# Shaping a minibinder against a DUF86 protein

A methionine lies at the heart of the site studied here, on a largely nonpolar, helical surface bordered by aspartates. The target is a DUF86 domain-containing protein from a Chloroflexota bacterium, and the binder is a 63-residue helical miniprotein. Structures and binding effects alike are computed, not measured, and may be mistaken.

Target sequence: MTRKRVYTDYLQDIAHYAEKAEQFVAGLDFEHFAANEEKTLAVTHALQIIGEAASHLPASLKQRYPDVSWVDIVGMRNLIVHGYYLVDLEVVWKTVQIDLPPLREVVAKMQRDLEQSDTDA

Starting binder: QYEPSGFIRLILRILERLESDEFFDEMLRYFEDPAAAGSVVGADSAEAIREARERVRRRLAAQ

The two are predicted to dock like this:
């Protein structure tokens, strides 16, 4: 088993939970999002899972995609584990809408690049 | 070209709410050590954290 096959599951987790977080906020303004505890807990948990999965990706892989602030994503998870209730919900809501879509695009490219590297050498 | 991300804003807001030198130290150690951060240098984020620490220290000293 190659090292890139080992972290394919982590990339899938990042993609899946980024998509879920976007779905949970879709069509809501901040006030309706913040009032819905099920959605705020689910989104905060999704961000934690994204950060945890990112922490398992090899540094050499992350270096190839410097447009993503990998160090920030992992650092965020390192703080959220101390207390998800400490998160600023407005920042969470904006982060999901602004930062997750570009992350999903890069993760999709990473997945394609890994599949292509098997054929290119 | 790195732009400040919502992720660093989440970190800063949590650190400002905690007002704890221990958590600031932990995060600075993480961002300033390329081996710990997975080889991507977090110099801009480390600077943002130092600025937040200074803001917190000034607020507490003024009370």
């Amino acid at each position: 088993m190659t090292r890139k096959r080992v972290y394919t599951d982590y990339l899938q987790d990042i993609a899946h939970y980024a998509e879920k977080a976007e779905q949970f906020v879709a069509g809501l303004d901040f006030e309706h999002f913040a009032a819905n505890e099920e959605k705020t807990l689910a989104v905060t948990h999704a961000l934690q899972i994204i950060g945890e999965a990112a922490s398992h990706l090899p540094a050499s892989l992350k270096q190839r995609y410097p447009d993503v602030s990998w160090v920030d994503i992992v650092g965020m998870r390192n703080l959220i584990v101390h207390g998800y209730y400490l998160v600023d919900l407005e920042v969470v809501w904006k982060t999901v809408q602004i930062d997750l879509p570009p992350l999903r695009e890069v993760v999709a490219k990473m997945q394609r690049d890994l599949e292509q590297s098997d054929t290119d050498a | 070209q790195y732009e400040p991300s919502g992720f660093i804003r989440l970190i800063l807001r949590i650190l400002e709410r905690l007002e704890s030198d221990e958590f600031f130290d932990e995060m600075l150690r993480y961002f300033e050590d390329p081996a710990a951060a997975g080889s991507v240098v977090g110099a801009d984020s480390a600077e943002a954290i130092r600025e937040a620490r200074e803001r917190v220290r000034r607020r507490l000293a003024a009370q």

The binder's first helix lies across target Met76 and Leu79, reaching Asp72, Asp88 and Asp99 around them. Its second helix covers the target's Val71 and Gly75. Each step mutates the best design so far and is compared with it, and mutations carry forward only where stated.

## Step 1: Positions 7 and 8

With methionine in place of Phe7 and arginine in place of Ile8, predicted affinity falls sharply. The binder's phenylalanine nestles among target Asp72, Ile73, Met76, Thr95, Asp99 and Leu100, but methionine misses the last two. Arg8 forms a salt bridge with target Asp72, which isoleucine only grazes. The new charge pair may not repay the loss of a broad, rigid ring, although the two effects cannot be separated.

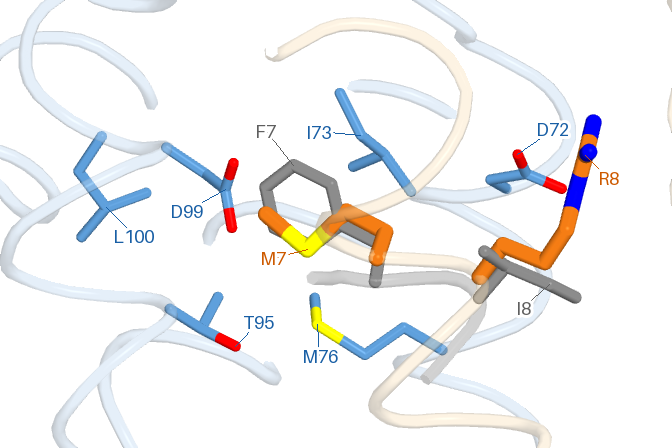
Met7 and Arg8 near target Asp72, Met76 and Leu100, with old side chains gray, new ones orange and target residues blue. Dashes in these pictures mark polar contacts in a single prediction; a bond that most other predictions lack is treated as absent in the text.

## Step 2: Position 11

Methionine in place of Ile11 lowers predicted affinity. Both side chains touch target Asp72, Gly75, Met76 and Leu79, so the contacts do not explain the difference. A longer, unbranched chain may cost more to hold still while reaching nothing new.

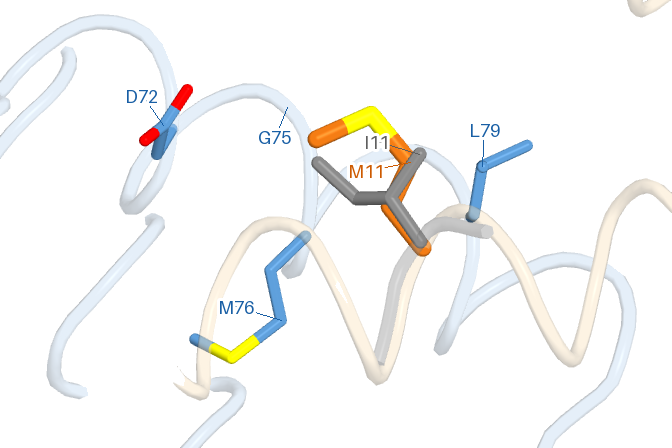
Methionine in place of Ile11, beside target Gly75, Met76 and Leu79.

## Step 3: Positions 8 and 15

Asparagine in place of Ile8, together with methionine in place of Leu15, brings a steep fall in predicted affinity. Originally, Ile8 brushes target Asp72 and Leu15 rests against target Leu79. The mutant has no reliably modelled binding arrangement, so there are no new contacts to read. Either mutation might disturb the nonpolar packing that positions the first helix.

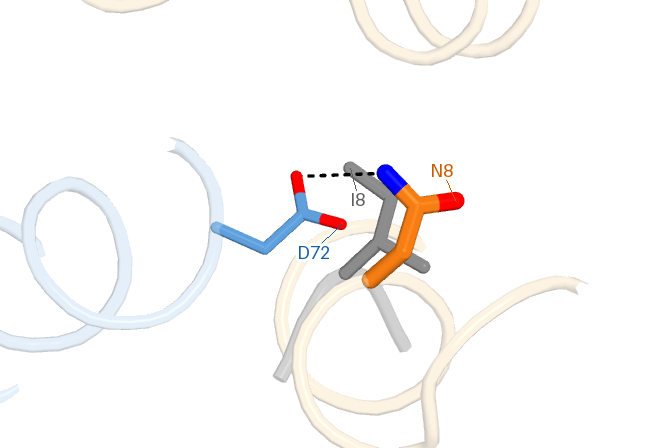
Asparagine in place of Ile8, near target Asp72.

## Step 4: Positions 6 and 31

Predicted affinity drops far with proline in place of Gly6 and valine in place of Phe31. Glycine's backbone hydrogen-bonds to target Asp99; proline, which has no amide hydrogen, merely touches it. Valine hardly reaches target Val71 and Asp72, which the phenylalanine covers. Binder Ile14 also loses target Val87, and binder Tyr30 loses its hydrogen bond to the target backbone. Both mutations plausibly contribute.

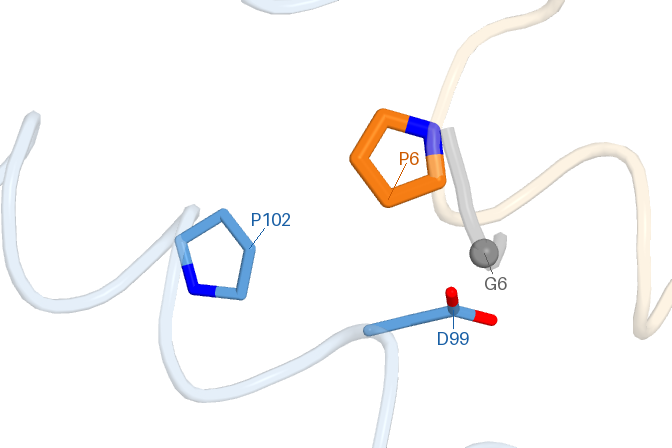
Proline in place of Gly6 near target Asp99 and Pro102, with the old binder laid onto the new pose.

## Step 5: Position 11

Valine in place of Ile11 raises predicted affinity. The shorter side chain keeps target Met76 and Leu79 while giving up Asp72 and Gly75. Binder Ile8 now settles against that aspartate, and binder Phe31 against that glycine. Taken with step 2, this suggests a tight space where a compact, branched residue lets its neighbours approach. Val11 is carried forward in the best design so far.

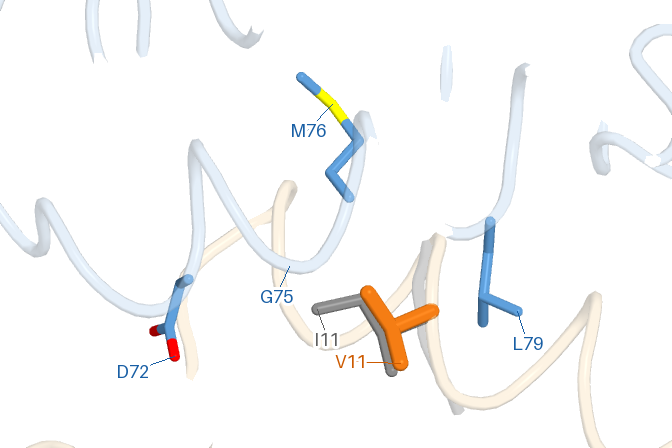
Valine in place of Ile11, with target Asp72, Gly75, Met76 and Leu79.

## Step 6: Positions 10 and 45

Given arginine in place of Leu10 and alanine in place of Ser45, predicted affinity falls steeply. Leucine fits among target Met76, Val91 and Val92, and serine hydrogen-bonds to target Asp72. No dependable complex emerges for the mutant. Burying a charge in that greasy hollow is probably costly, but alanine also removes a bonding hydroxyl.

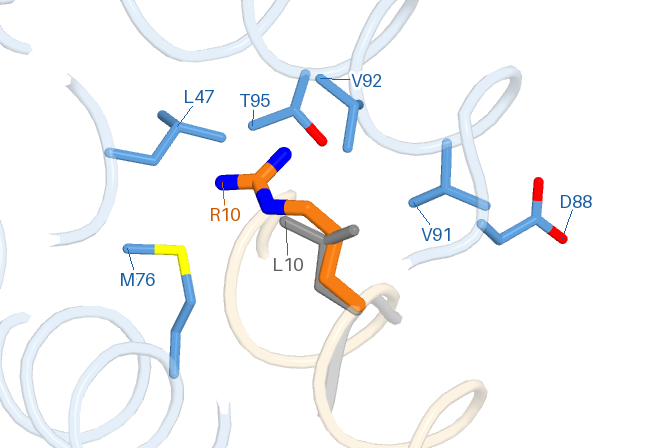
Arginine in place of Leu10 near target Met76, Val91 and Val92, with the variant laid onto the earlier design's pose.

## Step 7: Positions 5 and 17

Glycine in place of Ser5 and methionine in place of Arg17 cause a large fall in predicted affinity. The arginine forms a salt bridge with target Asp88 and hydrogen-bonds to the backbone of target Leu86 and Val87. Methionine still touches this loop but cannot supply those polar bonds. Gly5 loses serine's hydrogen bond to target Asp72, so polar attachments disappear at both ends of the helix.

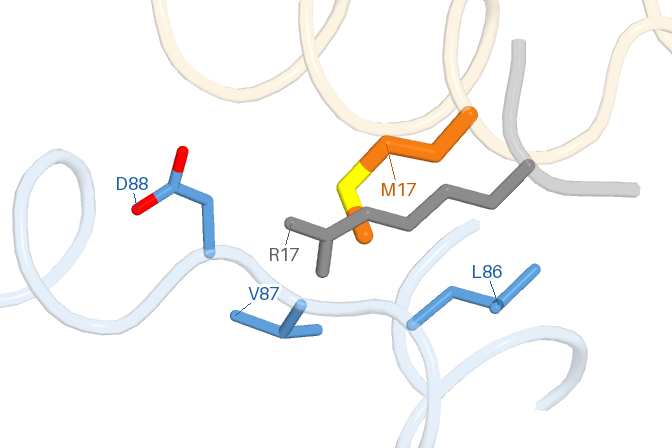
Methionine in place of Arg17, beside target Leu86, Val87 and Asp88.

## Step 8: Positions 14 and 23

Predicted affinity is much lower with glutamate in place of Ile14 and leucine in place of Phe23. Isoleucine lies against target Leu79, Ile80, Leu86 and Val87. Glutamate loses Ile80 and hydrogen-bonds to the backbone of target Val87 and Asp88, while binder Arg17 loses its own backbone bonds. Leu23 keeps target His82 and adds Leu79. A carboxylate in a nonpolar patch seems the likelier problem, though it is not tested alone.

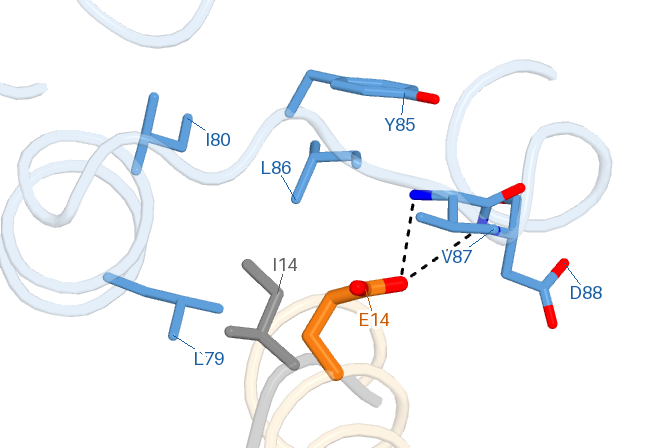
Glutamate in place of Ile14, among target Leu79, Ile80, Leu86 and Val87.

## Step 9: Positions 9 and 41

With lysine in place of Arg9 and glutamate in place of Val41, predicted affinity drops markedly. Both positions are peripheral: Arg9 skims target Val91 and Asp99, and Val41 skims target Val71. Lysine retains only the faint touch on Val91, and glutamate makes no lasting contact. Farther away, binder Arg17 loses its salt bridge to target Asp88. That may matter, but the local contacts do not explain it.

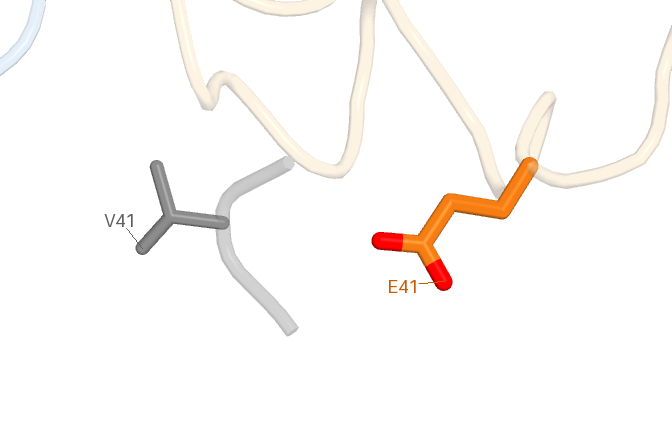
Glutamate in place of Val41, with the old binder laid onto the new pose and no target residue close enough to draw.

## Step 10: Positions 18 and 30

Glutamine in place of both Leu18 and Tyr30 sends predicted affinity sharply down. Gln18 still meets target Leu86, as leucine does. Tyrosine covers target Val71, Val74 and Gly75 and hydrogen-bonds to the Val71 backbone, whereas Gln30 offers only a hydrogen bond to target Asn78. Binder Ser5 also lets go of target Asp72. A flat ring probably suits the shallow surface over a glycine.

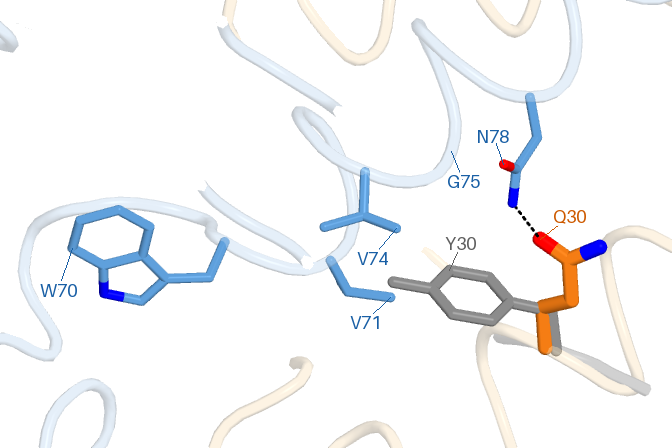
Glutamine in place of Tyr30, near target Val71, Val74, Gly75 and Asn78.

## Step 11: Positions 13 and 41

A large fall in predicted affinity follows glutamate in place of Arg13 and arginine in place of Val41. The salt bridge from Arg13 to target Asp88 gives way to like charges close together, despite a new backbone hydrogen bond. Binder Arg17 loses its bridge to Asp88 too. Arg41 reaches target Ser69 and the backbone of Asp67, apparently too little to compensate.

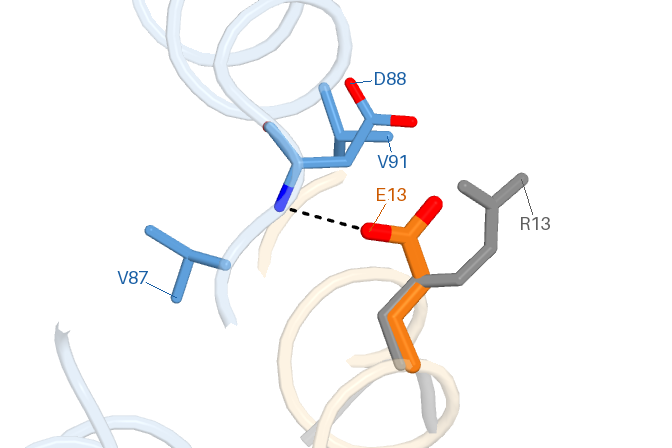
Glutamate in place of Arg13, beside target Val87, Asp88 and Val91.

## Step 12: Positions 27 and 42

Tryptophan in place of both Met27 and Gly42 greatly reduces predicted affinity. Methionine lies against target Gly75 and Leu79, and glycine comes just within reach of target Val71. The mutant cannot be placed on the target with confidence. Either bulky ring could crowd the interface or the binder's own fold.

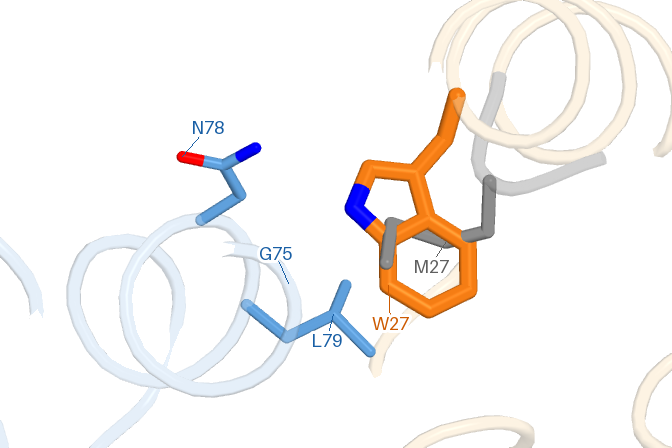
Tryptophan in place of Met27 near target Gly75, Asn78 and Leu79, with the variant laid onto the earlier design's pose.

## Step 13: Positions 34 and 47

With histidine in place of Pro34 and arginine in place of Glu47, predicted affinity rises. Histidine leans against target Val71, where proline makes no stable contact, although binder Phe31 loses target Gly75. Neither residue at position 47 engages the target. The gain could come from wider coverage of Val71, altered charge or effects on the fold. Both mutations join Val11 in the best design so far.

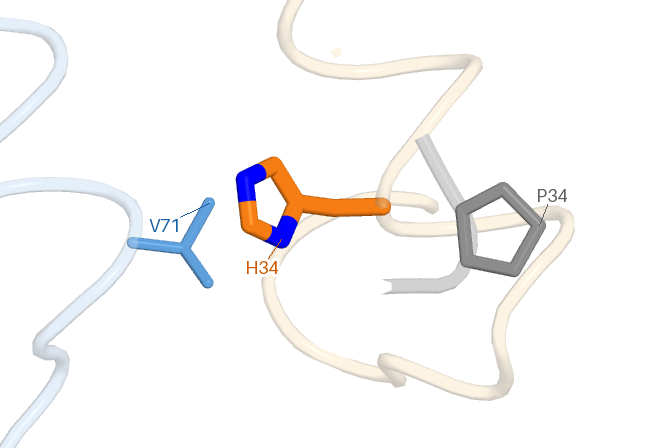
Histidine in place of Pro34, next to target Val71.

## Step 14: Positions 10 and 31

Phenylalanine in place of Leu10 and histidine in place of Phe31 lower predicted affinity substantially. Phe10 keeps leucine's partners and adds target Ile80, while His31 stays on target Val71 and now hydrogen-bonds to Asp72. Binder Arg9 even gains a salt bridge to target Asp99. However, binder Ser5, Val11 and Ile14 lose target Asp72, Met76 and Ile80, respectively. The larger ring at position 10 may prop the helix away from the surface.

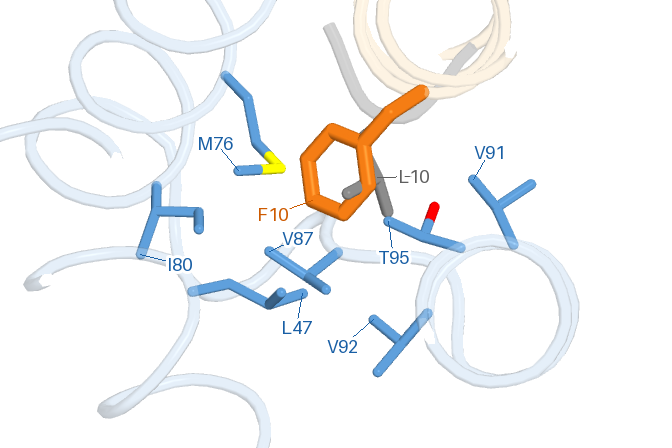
Phenylalanine in place of Leu10, among target Met76, Ile80, Val91 and Val92.

## Step 15: Position 10

Predicted affinity plunges with serine in place of Leu10, and no trustworthy complex is obtained. A small polar side chain presumably leaves the hollow between target Met76, Val91 and Val92 unfilled. Because this mutation stands alone, it shows directly how much the modelled interface depends on position 10.

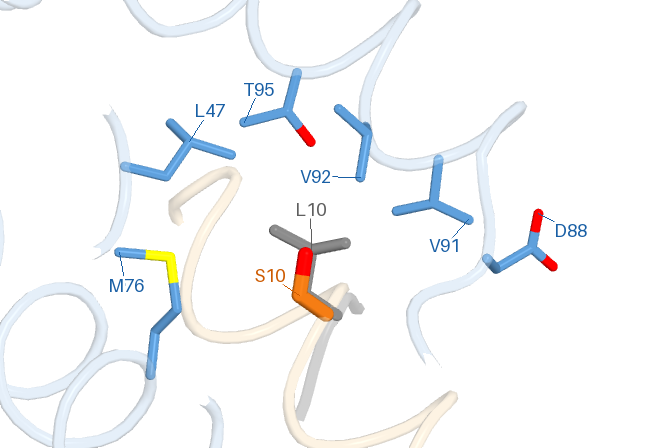
Serine in place of Leu10 near target Met76, Val91 and Val92, with the variant laid onto the earlier design's pose.

## Step 16: Positions 5 and 10

Predicted affinity falls with glutamine in place of Ser5 and methionine in place of Leu10. Glutamine trades the hydrogen bond to target Asp72 for contact with Ser69. Methionine retains leucine's partners and adds target Ile80 and Val87, and binder Arg9 bridges to target Asp99. More contacts need not mean a better fit: the lost hydrogen bond or methionine's flexibility may outweigh them.

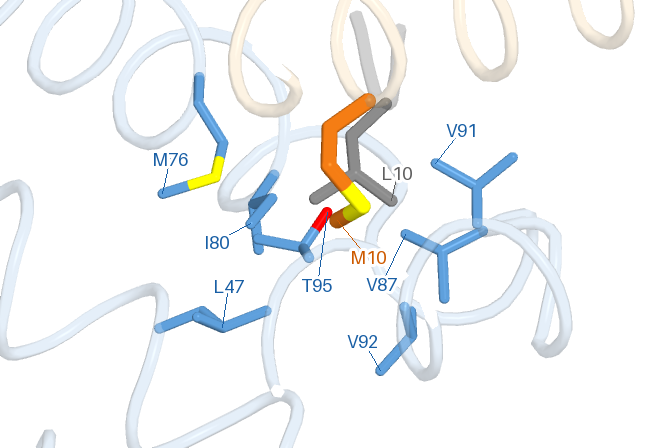
Methionine in place of Leu10, with target Met76, Ile80, Val87, Val91 and Val92.

## Step 17: Position 14

Tyrosine in place of Ile14 brings predicted affinity down. It preserves isoleucine's contacts and extends to target Gly83, hydrogen-bonding to its backbone. Meanwhile, binder Arg17 loses its salt bridge to target Asp88 and its packing against Leu86. As with glutamate in step 8, a new bond from position 14 appears to come at the arginine's expense.

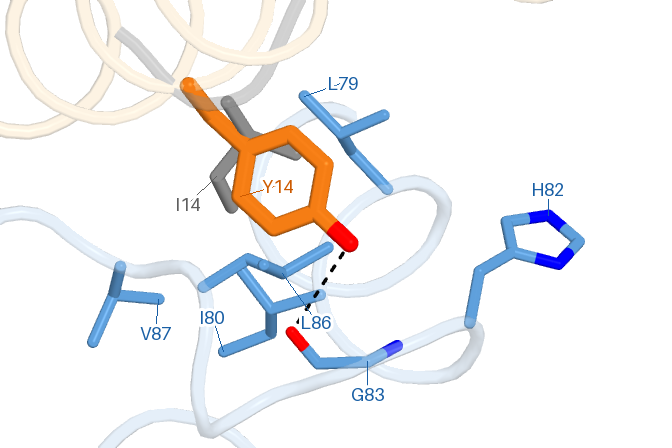
Tyrosine in place of Ile14, near target Leu79, Ile80, Gly83, Leu86 and Val87.

## Step 18: Position 18

Serine in place of Leu18 leaves predicted affinity essentially unchanged. Leucine's contact with target Leu86 dwindles to a graze, while binder Leu10 gains target Thr95 and binder Met27 shifts from target Gly75 to Asn78. This edge position seems tolerant, which points toward Tyr30 as the greater loss in step 10. The best design so far keeps Leu18.

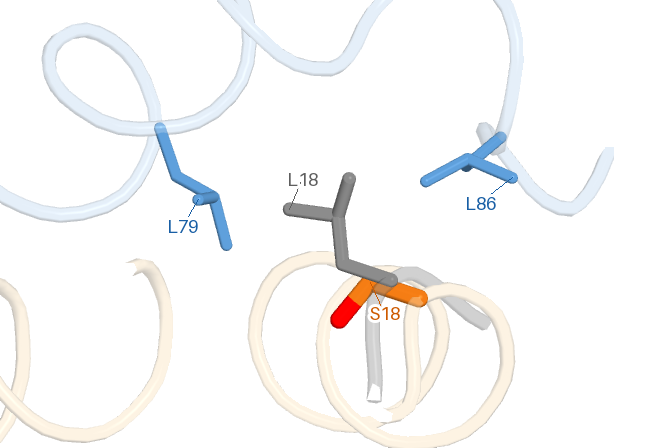
Serine in place of Leu18, near target Leu79 and Leu86.

## Step 19: Position 45

With glutamate in place of Ser45, predicted affinity declines. Serine's hydrogen bond to target Asp72 is replaced by a negative charge pressed against that aspartate. Repulsion and the missing bond probably outweigh a new contact between binder Val41 and target Val71.

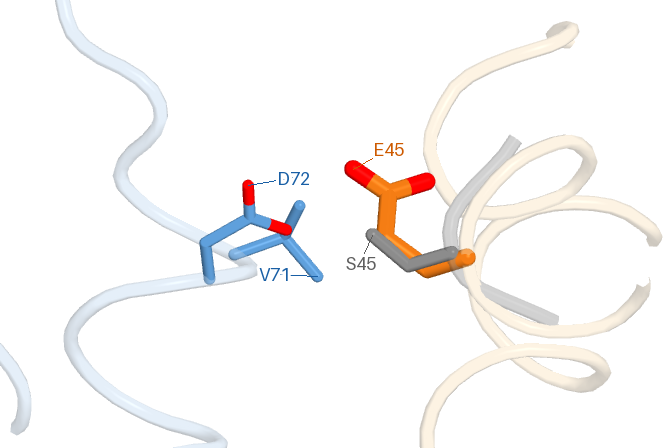
Glutamate in place of Ser45, beside target Val71 and Asp72.

## What this target wants from a binder

The best design overall comes from step 13, with valine in place of Ile11, histidine in place of Pro34 and arginine in place of Glu47. Its predicted affinity is far above that of the starting binder, and its interface is modelled with confidence.

Final binder: QYEPSGFIRLVLRILERLESDEFFDEMLRYFEDHAAAGSVVGADSARAIREARERVRRRLAAQ

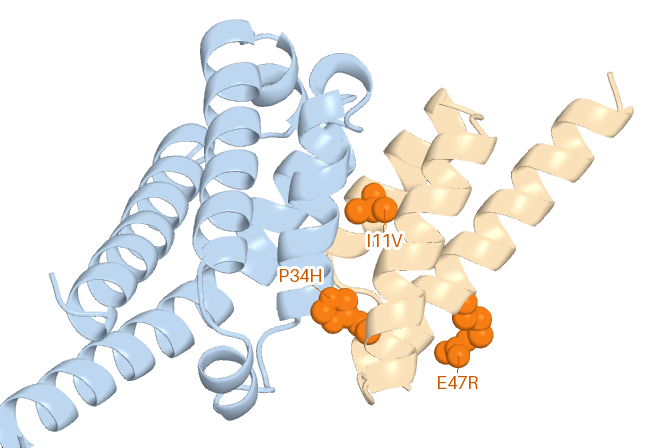
The final complex, with the target pale blue, the binder pale orange and the side chains that differ from the start as orange spheres.

The predictions favor a closely fitted nonpolar stripe on the binder's first helix: leucine at 10 against target Met76, Val91 and Val92, compact valine at 11, and isoleucine at 14 against target Leu79 and Ile80. Paired mutations also support, less directly, aromatic rings at binder positions 7, 30 and 31, and histidine at 34 accompanied by arginine at 47. Binder position 18 tolerates a small polar residue.

Around this core, the predictions favor partners for the target's aspartates: binder Arg13 and Arg17 for Asp88, Ser5 and Ser45 for Asp72, and a free backbone amide at position 6 for Asp99. They disfavor acidic side chains beside these aspartates, polar or oversized residues in the nonpolar stripe, and new contacts won by displacing Arg17 from the target's loop.